The site on this helix-turn-helix protein from Eubacterium aggregans poses a mixed chemical problem. Its helices present nonpolar side chains right beside charged ones, while its loops expose backbone groups that need hydrogen bonds. A binder, here a nanobody, has to cover the greasy parts without stranding the polar groups away from water.

The target, possibly one domain of the full protein: MQNKPTDELLKILENCSMETAISLGIQMDDAEGLTFCNYLAACQNHHGIELAEIAQSAQIHRTYIYQIADGRRNPGRDKVIAISLAGGFSLDETQRLLKLSGNGSLYPKTSRDAILIKALYQHLSVMDVNLILEKQALRSL

The starting nanobody: EVQLVESGGGLVQAGESLRLSCAASGSIGIILVMGWYRQPPGKQREGVAAIFFFDKTVYAESVKGRFAISKANAKNTVYLQMNSLRPEDTAVYYCKVKEWDTSYWGQGTQVTVSS

Structure prediction before any mutation:
């Protein structure tokens, strides 16, 4: 074994007992089981908004949004962003939902993403955002 | 900043019950996990029970069937019902609350079980 991995392992063993290391590995703050679906539900609960309201405001068919919410469908990037706008979710919550669905983060150096980030900060509706995107000749949500 | 207030500890006889409470207050975001750790005298701190946002529960093997964790979402409060207490359950019990990036700890409450 060469220097760096061996040295790191020795530091871990030096700094905690085996029982402590195992207990921390089973630890109650383990995010195992945190999914797009249950984080979406957590965001809904925190913001006091129902899935049916999100579907209406995001212009998503009710069958499809319930399939997203129960894990039968993984939403694409623009669907996650539309859901976030409709739910009034923060930028941080939106980025977490994008990560949990395997989609790319919002990146402010692209014109479209900068508009979407601003829309989240300003709590714009999906309809208003689509009007802005169309006016700028950018793809709608 | 989240602040945790624990209560319900004390001295009891073996076989009796106690109920611990932990209330979170302050600038509370989305709480993902709430739970309890304990530190027995002379031993390392160990996990006891946890409850996830969607009511999934996890228990240490030594307390399964005797302890029950629950929460009151409206009060951001987690409870630990401890039944059939044994002298080996004697410990300082700590509440822990986890948001996405941050964990918060209570200061602990003493539970002492005499024979």
């Amino acid at each position: 074994m060469q220097n760096k991995p061996t040295d790191e392992l020795l530091k871990i063993l030096e700094n905690c007992s085996m029982e402590t290391a195992i207990s921390l590995g089973i630890q109650m703050d383990d995010a195992e089981g945190l999914t797009f679906c249950n984080y979406l539900a957590a965001c809904q609960n925190h913001h006091g908004i129902e899935l049916a309201e999100i579907a209406q405001s995001a212009q998503i068919h009710r069958t499809y949004i319930y399939q997203i919410a129960d894990g039968r469908r993984n939403p694409g990037r623009d669907k996650v962003i539309a859901i976030s706008l409709a739910g009034g979710f923060s930028l941080d919550e939106t980025q977490r939902l994008l990560k949990l669905s395997g989609n790319g983060s919002l990146y402010p150096k692209t014109s479209r993403d900068a508009i979407l980030i601003k829309a989240l900060y300003q709590h714009l509706s999906v309809m208003d955002v689509n009007l802005i995107l169309e006016k700028q000749a950018l793809r709608s949500l | 900043e989240v602040q945790l207030v624990e209560s319900g500890g004390g001295l009891v006889q073996a076989g009796e019950s106690l109920r611990l409470s932990c209330a979170a207050s302050g600038s509370i975001g989305i709480i993902l996990v709430m739970g309890w750790y304990r530190q027995p005298p002379g031993k390392q701190r160990e996990g006891v029970a946890a409850i996830f946002f969607f009511d999934k529960t996890v228990y240490a093997e030594s307390v399964k069937g005797r302890f029950a964790i629950s929460k009151a979402n409206a009060k951001n409060t987690v409870y630990l019902q401890m039944n059939s207490l044994r002298p080996e359950d004697t410990a300082v019990y700590y509440c822990k609350v986890k948001e996405w990036d941050t964990s918060y700890w209570g200061q602990g409450t003493q539970v002492t079980v005499s024979s």

All structures and binding changes here are computed, not measured. Numbering runs sequentially along each chain, with no antibody scheme. Each mutant is built on and compared with the best nanobody so far, which I call the working design.

## Mutant 1: position 54

The edit is Phe54 to Leu in the nanobody's CDR2, where the ring rests against target Asn38. Predicted binding is reduced, and no reliable bound arrangement emerges. Leucine is still hydrophobic, so the ring's size or flat face may be what matters.

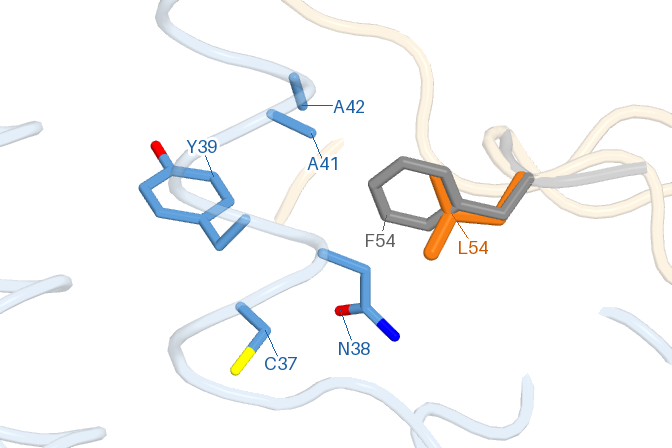
Phe54 to Leu, overlaid on the earlier pose near target Asn38 and Ala42, with the old side chain gray, the new one orange and target residues blue. Only one of the repeated predictions is pictured each time, with dashes for its possible hydrogen bonds; a bond that most other predictions lack is treated as absent in the text.

## Mutant 2: positions 52 and 54

Phe52 to Tyr is paired with Phe54 to Asp. The first ring only grazes target Asp30, and the second lies on target Asn38. The pair reduces predicted binding and leaves the pose uncertain. Both edits make CDR2 more polar, but this mutant cannot separate their effects.

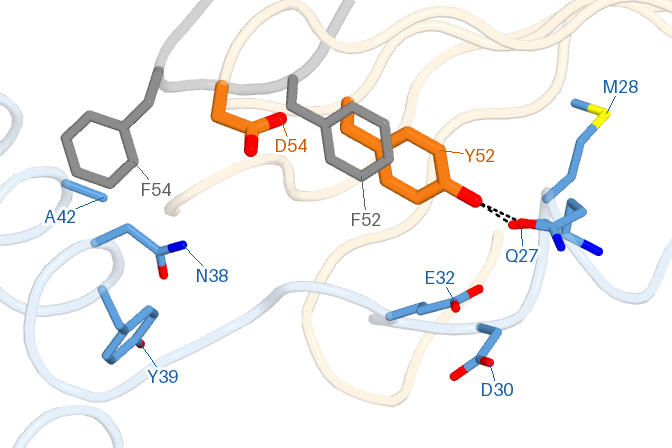
Phe52 to Tyr and Phe54 to Asp, near target Met28, Asp30 and Asn38.

## Mutant 3: position 56

Lys56 to Ser shortens a CDR2 residue with no consistent partner on the target. Predicted binding is reduced. The mutant cannot be placed with confidence, and the contacts do not explain why.

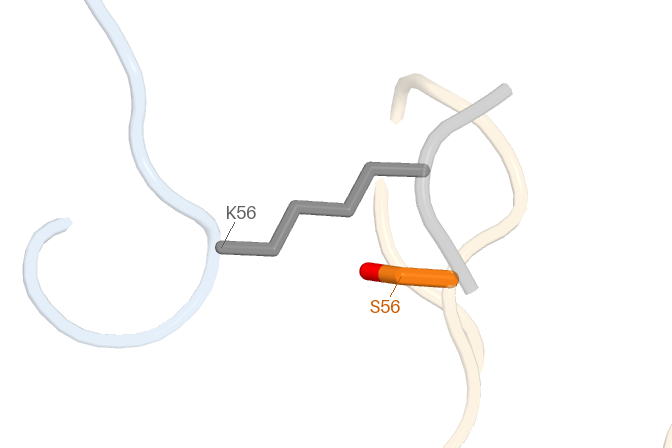
Lys56 to Ser, with no target residue near enough to draw.

## Mutant 4: positions 54 and 56

Phe54 to Asp replaces the ring on target Asn38, while Lys56 to Ser removes a charge that has no steady target contact. Together they reduce predicted binding. With no dependable pose, the cause is open, though the serine edit is already unfavorable alone.

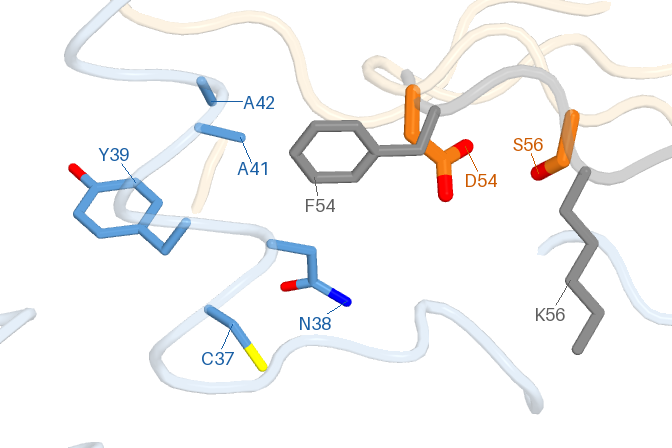
Phe54 to Asp and Lys56 to Ser, with target Asn38, Tyr39 and Ala42.

## Mutant 5: position 54

Here Phe54 to Asp comes alone, again replacing the ring beside target Asn38. The result is reduced predicted binding and an unresolved pose. Since neither leucine nor aspartate substitutes, this spot probably favors a broad nonpolar surface.

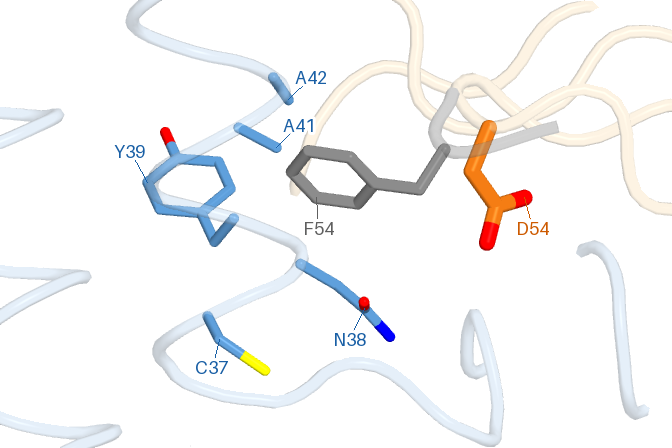
Phe54 to Asp, beside target Asn38, Ala41 and Ala42.

## Mutant 6: positions 33 and 102

The edits are Val33 to Ala in CDR1 and Thr102 to Gly in CDR3. The valine just brushes target Met28, and the threonine has no regular contact. Predicted binding is improved, so this becomes the working design.

The nanobody shifts, and Ala33 settles against target Met28. Framework Tyr37 now lies against target Gln27 and hydrogen bonds to its backbone, while binder Phe52 reaches target Gly25. In exchange, binder Ile30 leaves target Tyr39 and binder Phe54 leaves target Asn38. The smaller alanine may let the target loop come closer, but Gly102, though still out of contact, could alter how CDR3 bends. Neither edit can be credited alone.

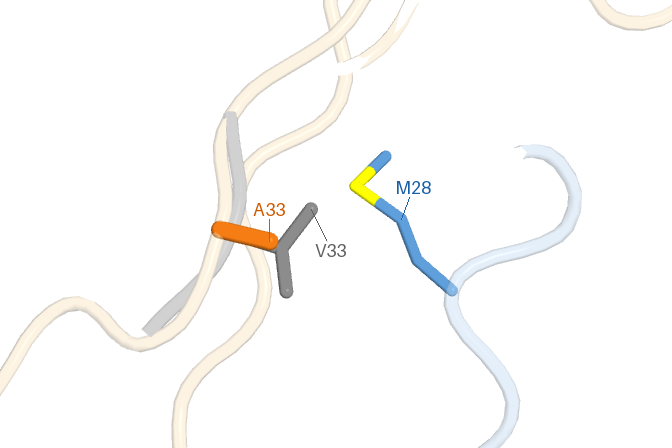
Val33 to Ala at target Met28, with the old binder overlaid on the new pose.

## Mutant 7: positions 30 and 32

Ile30 to Met and Leu32 to Ile both alter CDR1. Ile30 nestles among target Ala42, Cys43, His46 and Glu93, and Leu32 touches target Tyr39. Predicted binding is sharply reduced, with no trustworthy pose. Both replacements are nonpolar, which suggests that length or branching matters at one or both positions.

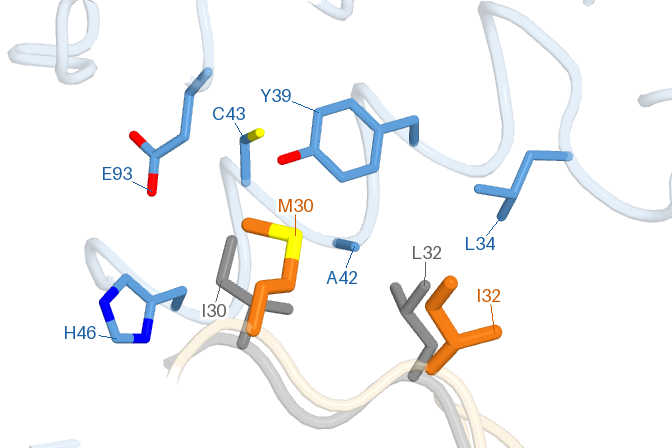
Ile30 to Met and Leu32 to Ile, overlaid on the earlier pose near target Tyr39, Cys43 and His46.

## Mutant 8: position 100

Trp100 to Tyr shrinks a CDR3 aromatic that sits against target Leu34, Tyr39, Arg96 and Leu100. This improves predicted binding, and the edit is kept.

The tyrosine retains all those partners except Leu100. Elsewhere, binder Tyr37 gains target Met28 and binder Val58 gains target Gly25, while binder Phe54 loses target Met18. A smaller ring may fill this patch adequately while letting the nanobody sit closer to the target loop.

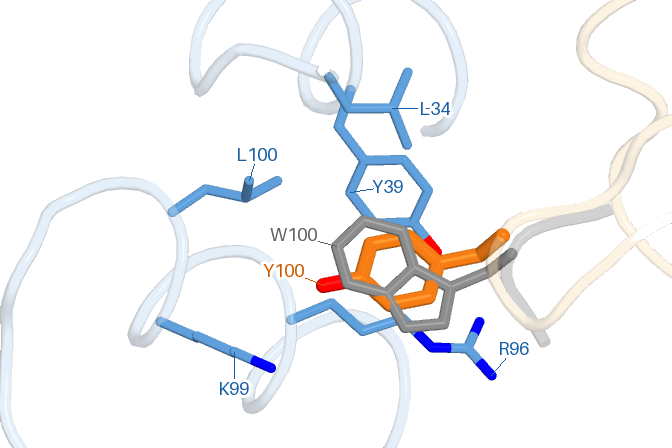
Trp100 to Tyr, among target Leu34, Tyr39, Arg96 and Leu100.

## Mutant 9: position 52

Phe52 to Tyr adds a hydroxyl to a ring that now rests on target Leu24. Predicted binding is essentially unchanged, and the phenylalanine stays. Tyr52 keeps that contact and adds a hydrogen bond to the backbone of target Gly25, which may only repay the cost of taking the hydroxyl out of water.

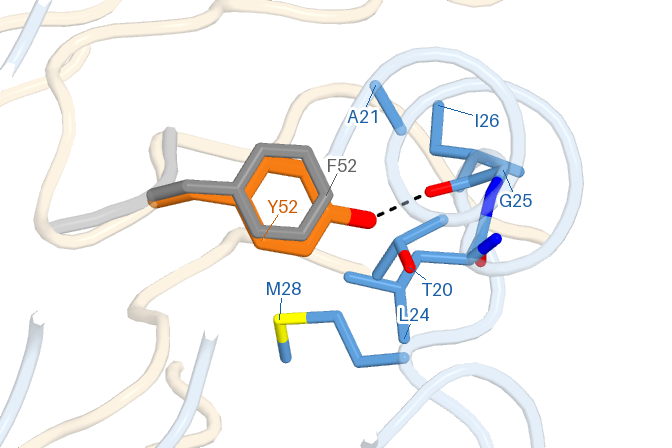
Phe52 to Tyr, beside target Leu24 and Gly25.

## Mutant 10: positions 56 and 100

Lys56 to Ser comes with Tyr100 to Trp. The lysine has no steady partner, while the tyrosine touches target Leu34, Tyr39 and Arg96. A large reduction in predicted binding follows, and the pose becomes uncertain. Restoring tryptophan undoes the preceding gain, and the serine may add to the loss.

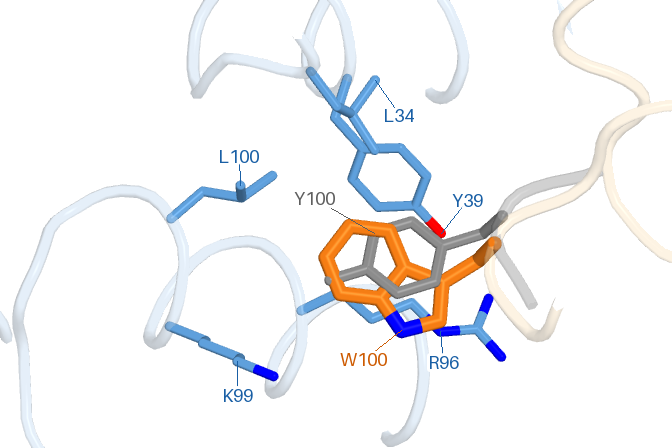
Tyr100 to Trp, near target Leu34, Tyr39 and Arg96.

## Mutant 11: positions 54 and 56

Phe54 to Asp and Lys56 to Ser are now applied to the current working design, where the ring meets target Leu13 and the lysine remains unpartnered. Predicted binding is greatly reduced.

Asp54 finds no lasting contact, although Ser56 hydrogen bonds to target Glu19. The pose shifts: binder Tyr100 reaches target Leu100, but binder Gly29 and Ile31 lose their backbone hydrogen bonds to target Gln2. The new contacts apparently cannot offset the missing ring and the disturbed CDR1.

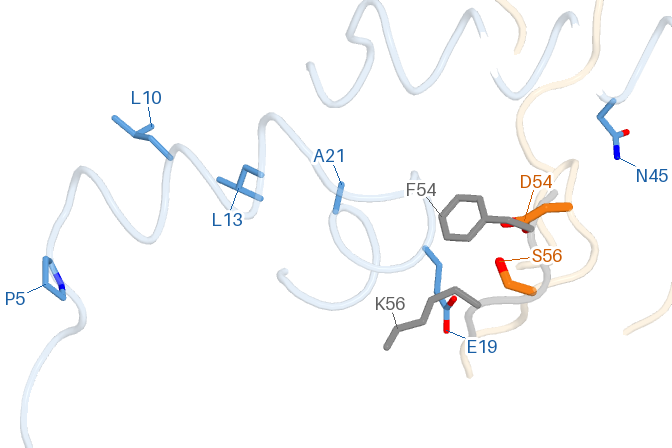
Phe54 to Asp and Lys56 to Ser, near target Leu13 and Glu19.

## Mutant 12: position 32

Leu32 to Phe enlarges a side chain lying against target Leu34 and Tyr39. The edit reduces predicted binding. The ring keeps Leu34 but trades Tyr39 for target Met18 and Asn38. Hydrogen bonds from binder Ile31 to target Gln2 and from binder Asn73 to target Asn3 disappear, so the bulk may disturb the fit at the target's N-terminus.

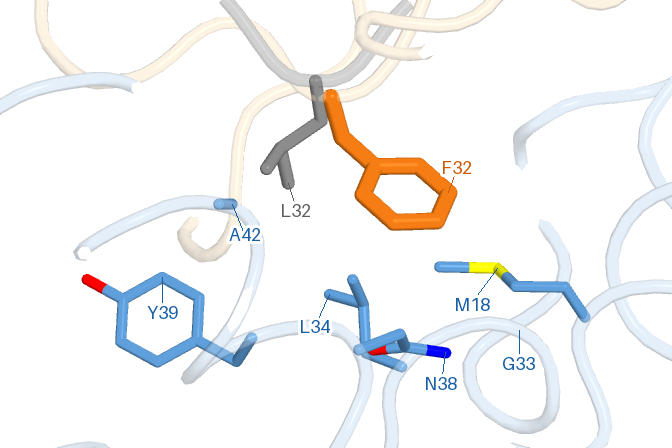
Leu32 to Phe, among target Met18, Leu34, Asn38 and Tyr39.

## Mutant 13: position 56

Lys56 to Ser is tried alone on this working design, where the lysine still lacks a stable contact. Once more, predicted binding is reduced. Ser56 has no steady partner either, and binder Phe52, Phe54 and Tyr100 actually gain contacts, so contacts do not account for the loss. Longer-range attraction between lysine and acidic target residues is one possibility.

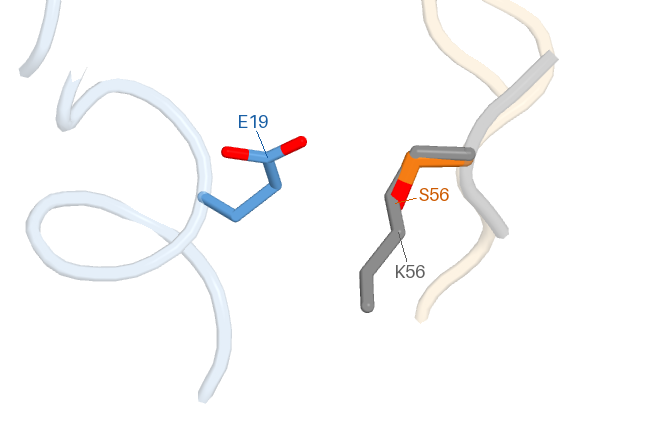
Lys56 to Ser, near target Glu19.

## Mutant 14: positions 29 and 101

Gly29 to Asp is combined with Asp101 to Met. The glycine's backbone hydrogen bonds to target Gln2, and Asp101 forms a salt bridge with target Arg96. Predicted binding comes out much reduced, without a credible pose. Methionine cannot make the salt bridge, and a side chain at position 29 may strain CDR1, so either edit could be responsible.

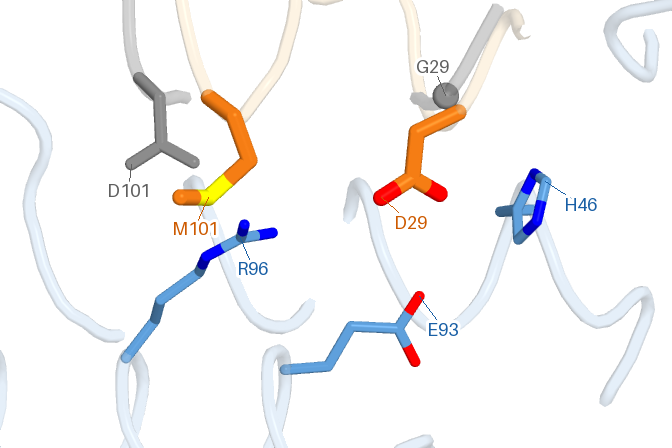
Gly29 to Asp and Asp101 to Met, overlaid on the earlier pose near target His46, Glu93 and Arg96.

## Mutant 15: position 54

Phe54 to Asp, by itself, removes the ring from target Leu13. Predicted binding is reduced. Asp54 makes no steady contact, the pose shifts, and CDR1 again loses its hydrogen bonds to target Gln2. That disruption therefore needs no edit at position 56, and it suggests that the ring helps hold the whole nanobody in place.

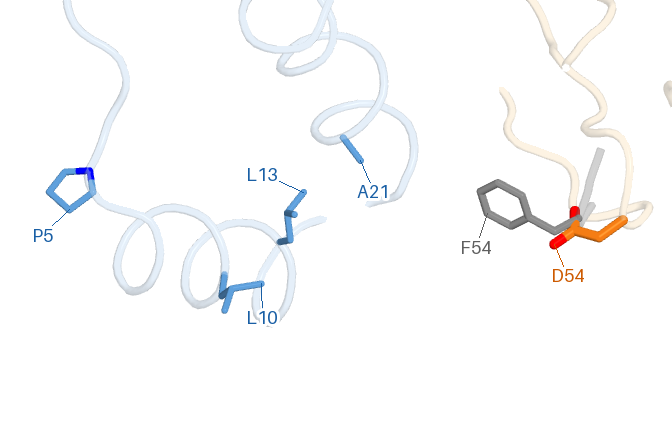
Phe54 to Asp, near target Pro5, Leu10 and Leu13.

## Mutant 16: position 59

Tyr59 to Glu puts a charge on a CDR2 residue that only skims target Ile26. This leaves predicted binding about unchanged, and the edit is not kept. Glutamate makes the same marginal contact, as one might expect at the rim of an interface.

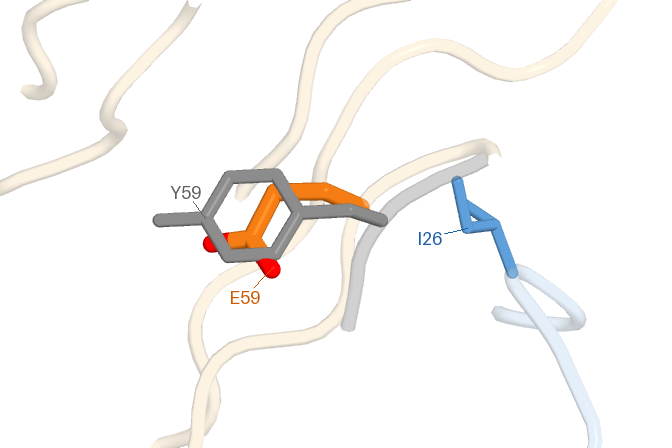
Tyr59 to Glu, beside target Ile26.

## Mutant 17: position 32

Leu32 to Tyr replaces the leucine on target Leu34 and Tyr39. Predicted binding is strongly reduced. In a shifted pose, Tyr32 touches target Leu34 and Asn38 but misses Tyr39. Binder Gly29 loses its hydrogen bond to target Gln2, as does binder Tyr37 to target Gln27. Like phenylalanine, tyrosine seems too bulky here, and its hydroxyl may worsen the fit.

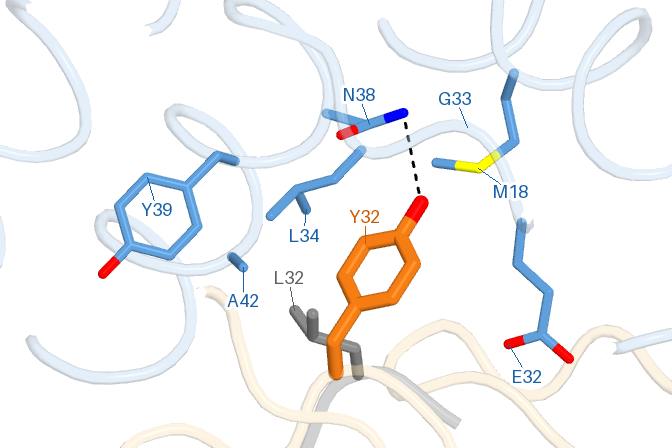
Leu32 to Tyr, among target Leu34, Asn38 and Tyr39.

## Mutant 18: position 53

Phe53 to Trp enlarges a CDR2 ring that contacts target Leu13, Ala41, Ala42 and Asn45. Predicted binding is improved, and the edit joins the working design.

Trp53 keeps those partners and extends to target Pro5 and Leu9, probably filling spare nonpolar space between the helices. Binder Phe54 also regains target Met18, and framework Asn76 hydrogen bonds to the backbone of target Met1.

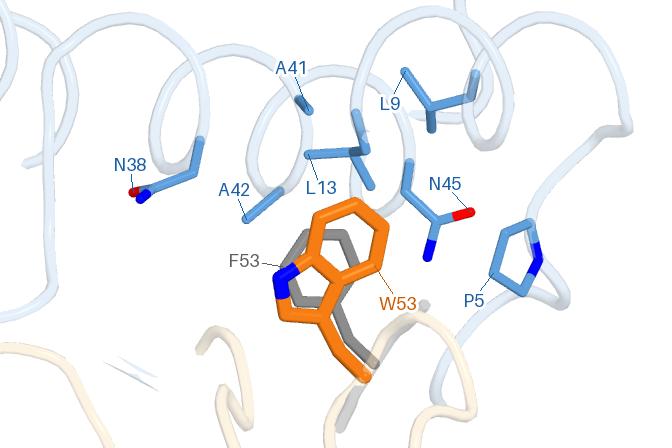
Phe53 to Trp, among target Pro5, Leu9, Leu13, Ala41, Ala42 and Asn45.

## What the predictions favor

The best design overall is mutant 18, carrying Val33 to Ala, Phe53 to Trp, Trp100 to Tyr and Thr102 to Gly. Its predicted binding is greatly improved over the start, and its interface is modelled with confidence.

Its sequence: EVQLVESGGGLVQAGESLRLSCAASGSIGIILAMGWYRQPPGKQREGVAAIFWFDKTVYAESVKGRFAISKANAKNTVYLQMNSLRPEDTAVYYCKVKEYDGSYWGQGTQVTVSS

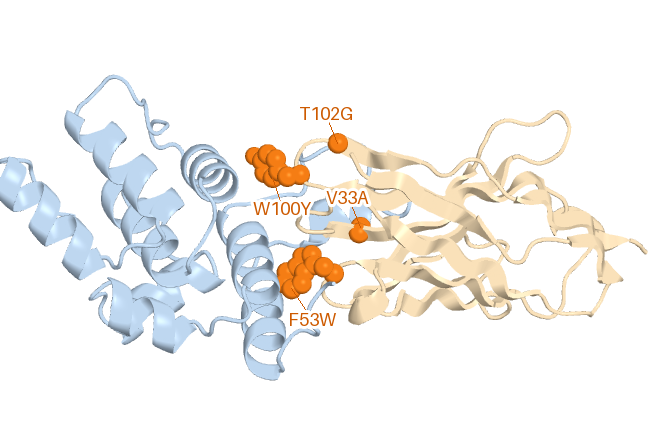
The final complex, with the target pale blue, the binder pale orange and side chains that differ from the start as orange spheres.

The predictions favor nonpolar side chains sized to each patch. In CDR2, that means tryptophan at 53 spanning target Leu9, Leu13 and Ala42, and phenylalanine at 54 against target Leu13 and Met18. CDR1 does best with aliphatic Ile30 and Leu32, and CDR3 with tyrosine over tryptophan at 100. Small residues at binder positions 33 and 102 are favored as a pair.

Polar contacts surround this core. The backbones of binder Gly29, Ile31 and Asn73 bond to target Gln2, binder Tyr37 bonds to the target backbone at Ile26 and Gln27, and binder Lys96 and Asp101 pair with target Asp29 and Arg96, respectively. Binder Lys56, which ends up against target Ile22, is consistently preferred to serine.

The predictions argue against aromatic rings at binder position 32, leucine or aspartate at 54, and the paired swaps tried at 30 and 32 or at 29 and 101. Added bulk is favored where it extends existing contacts, as at 53, and disfavored where it displaces them, as at 32.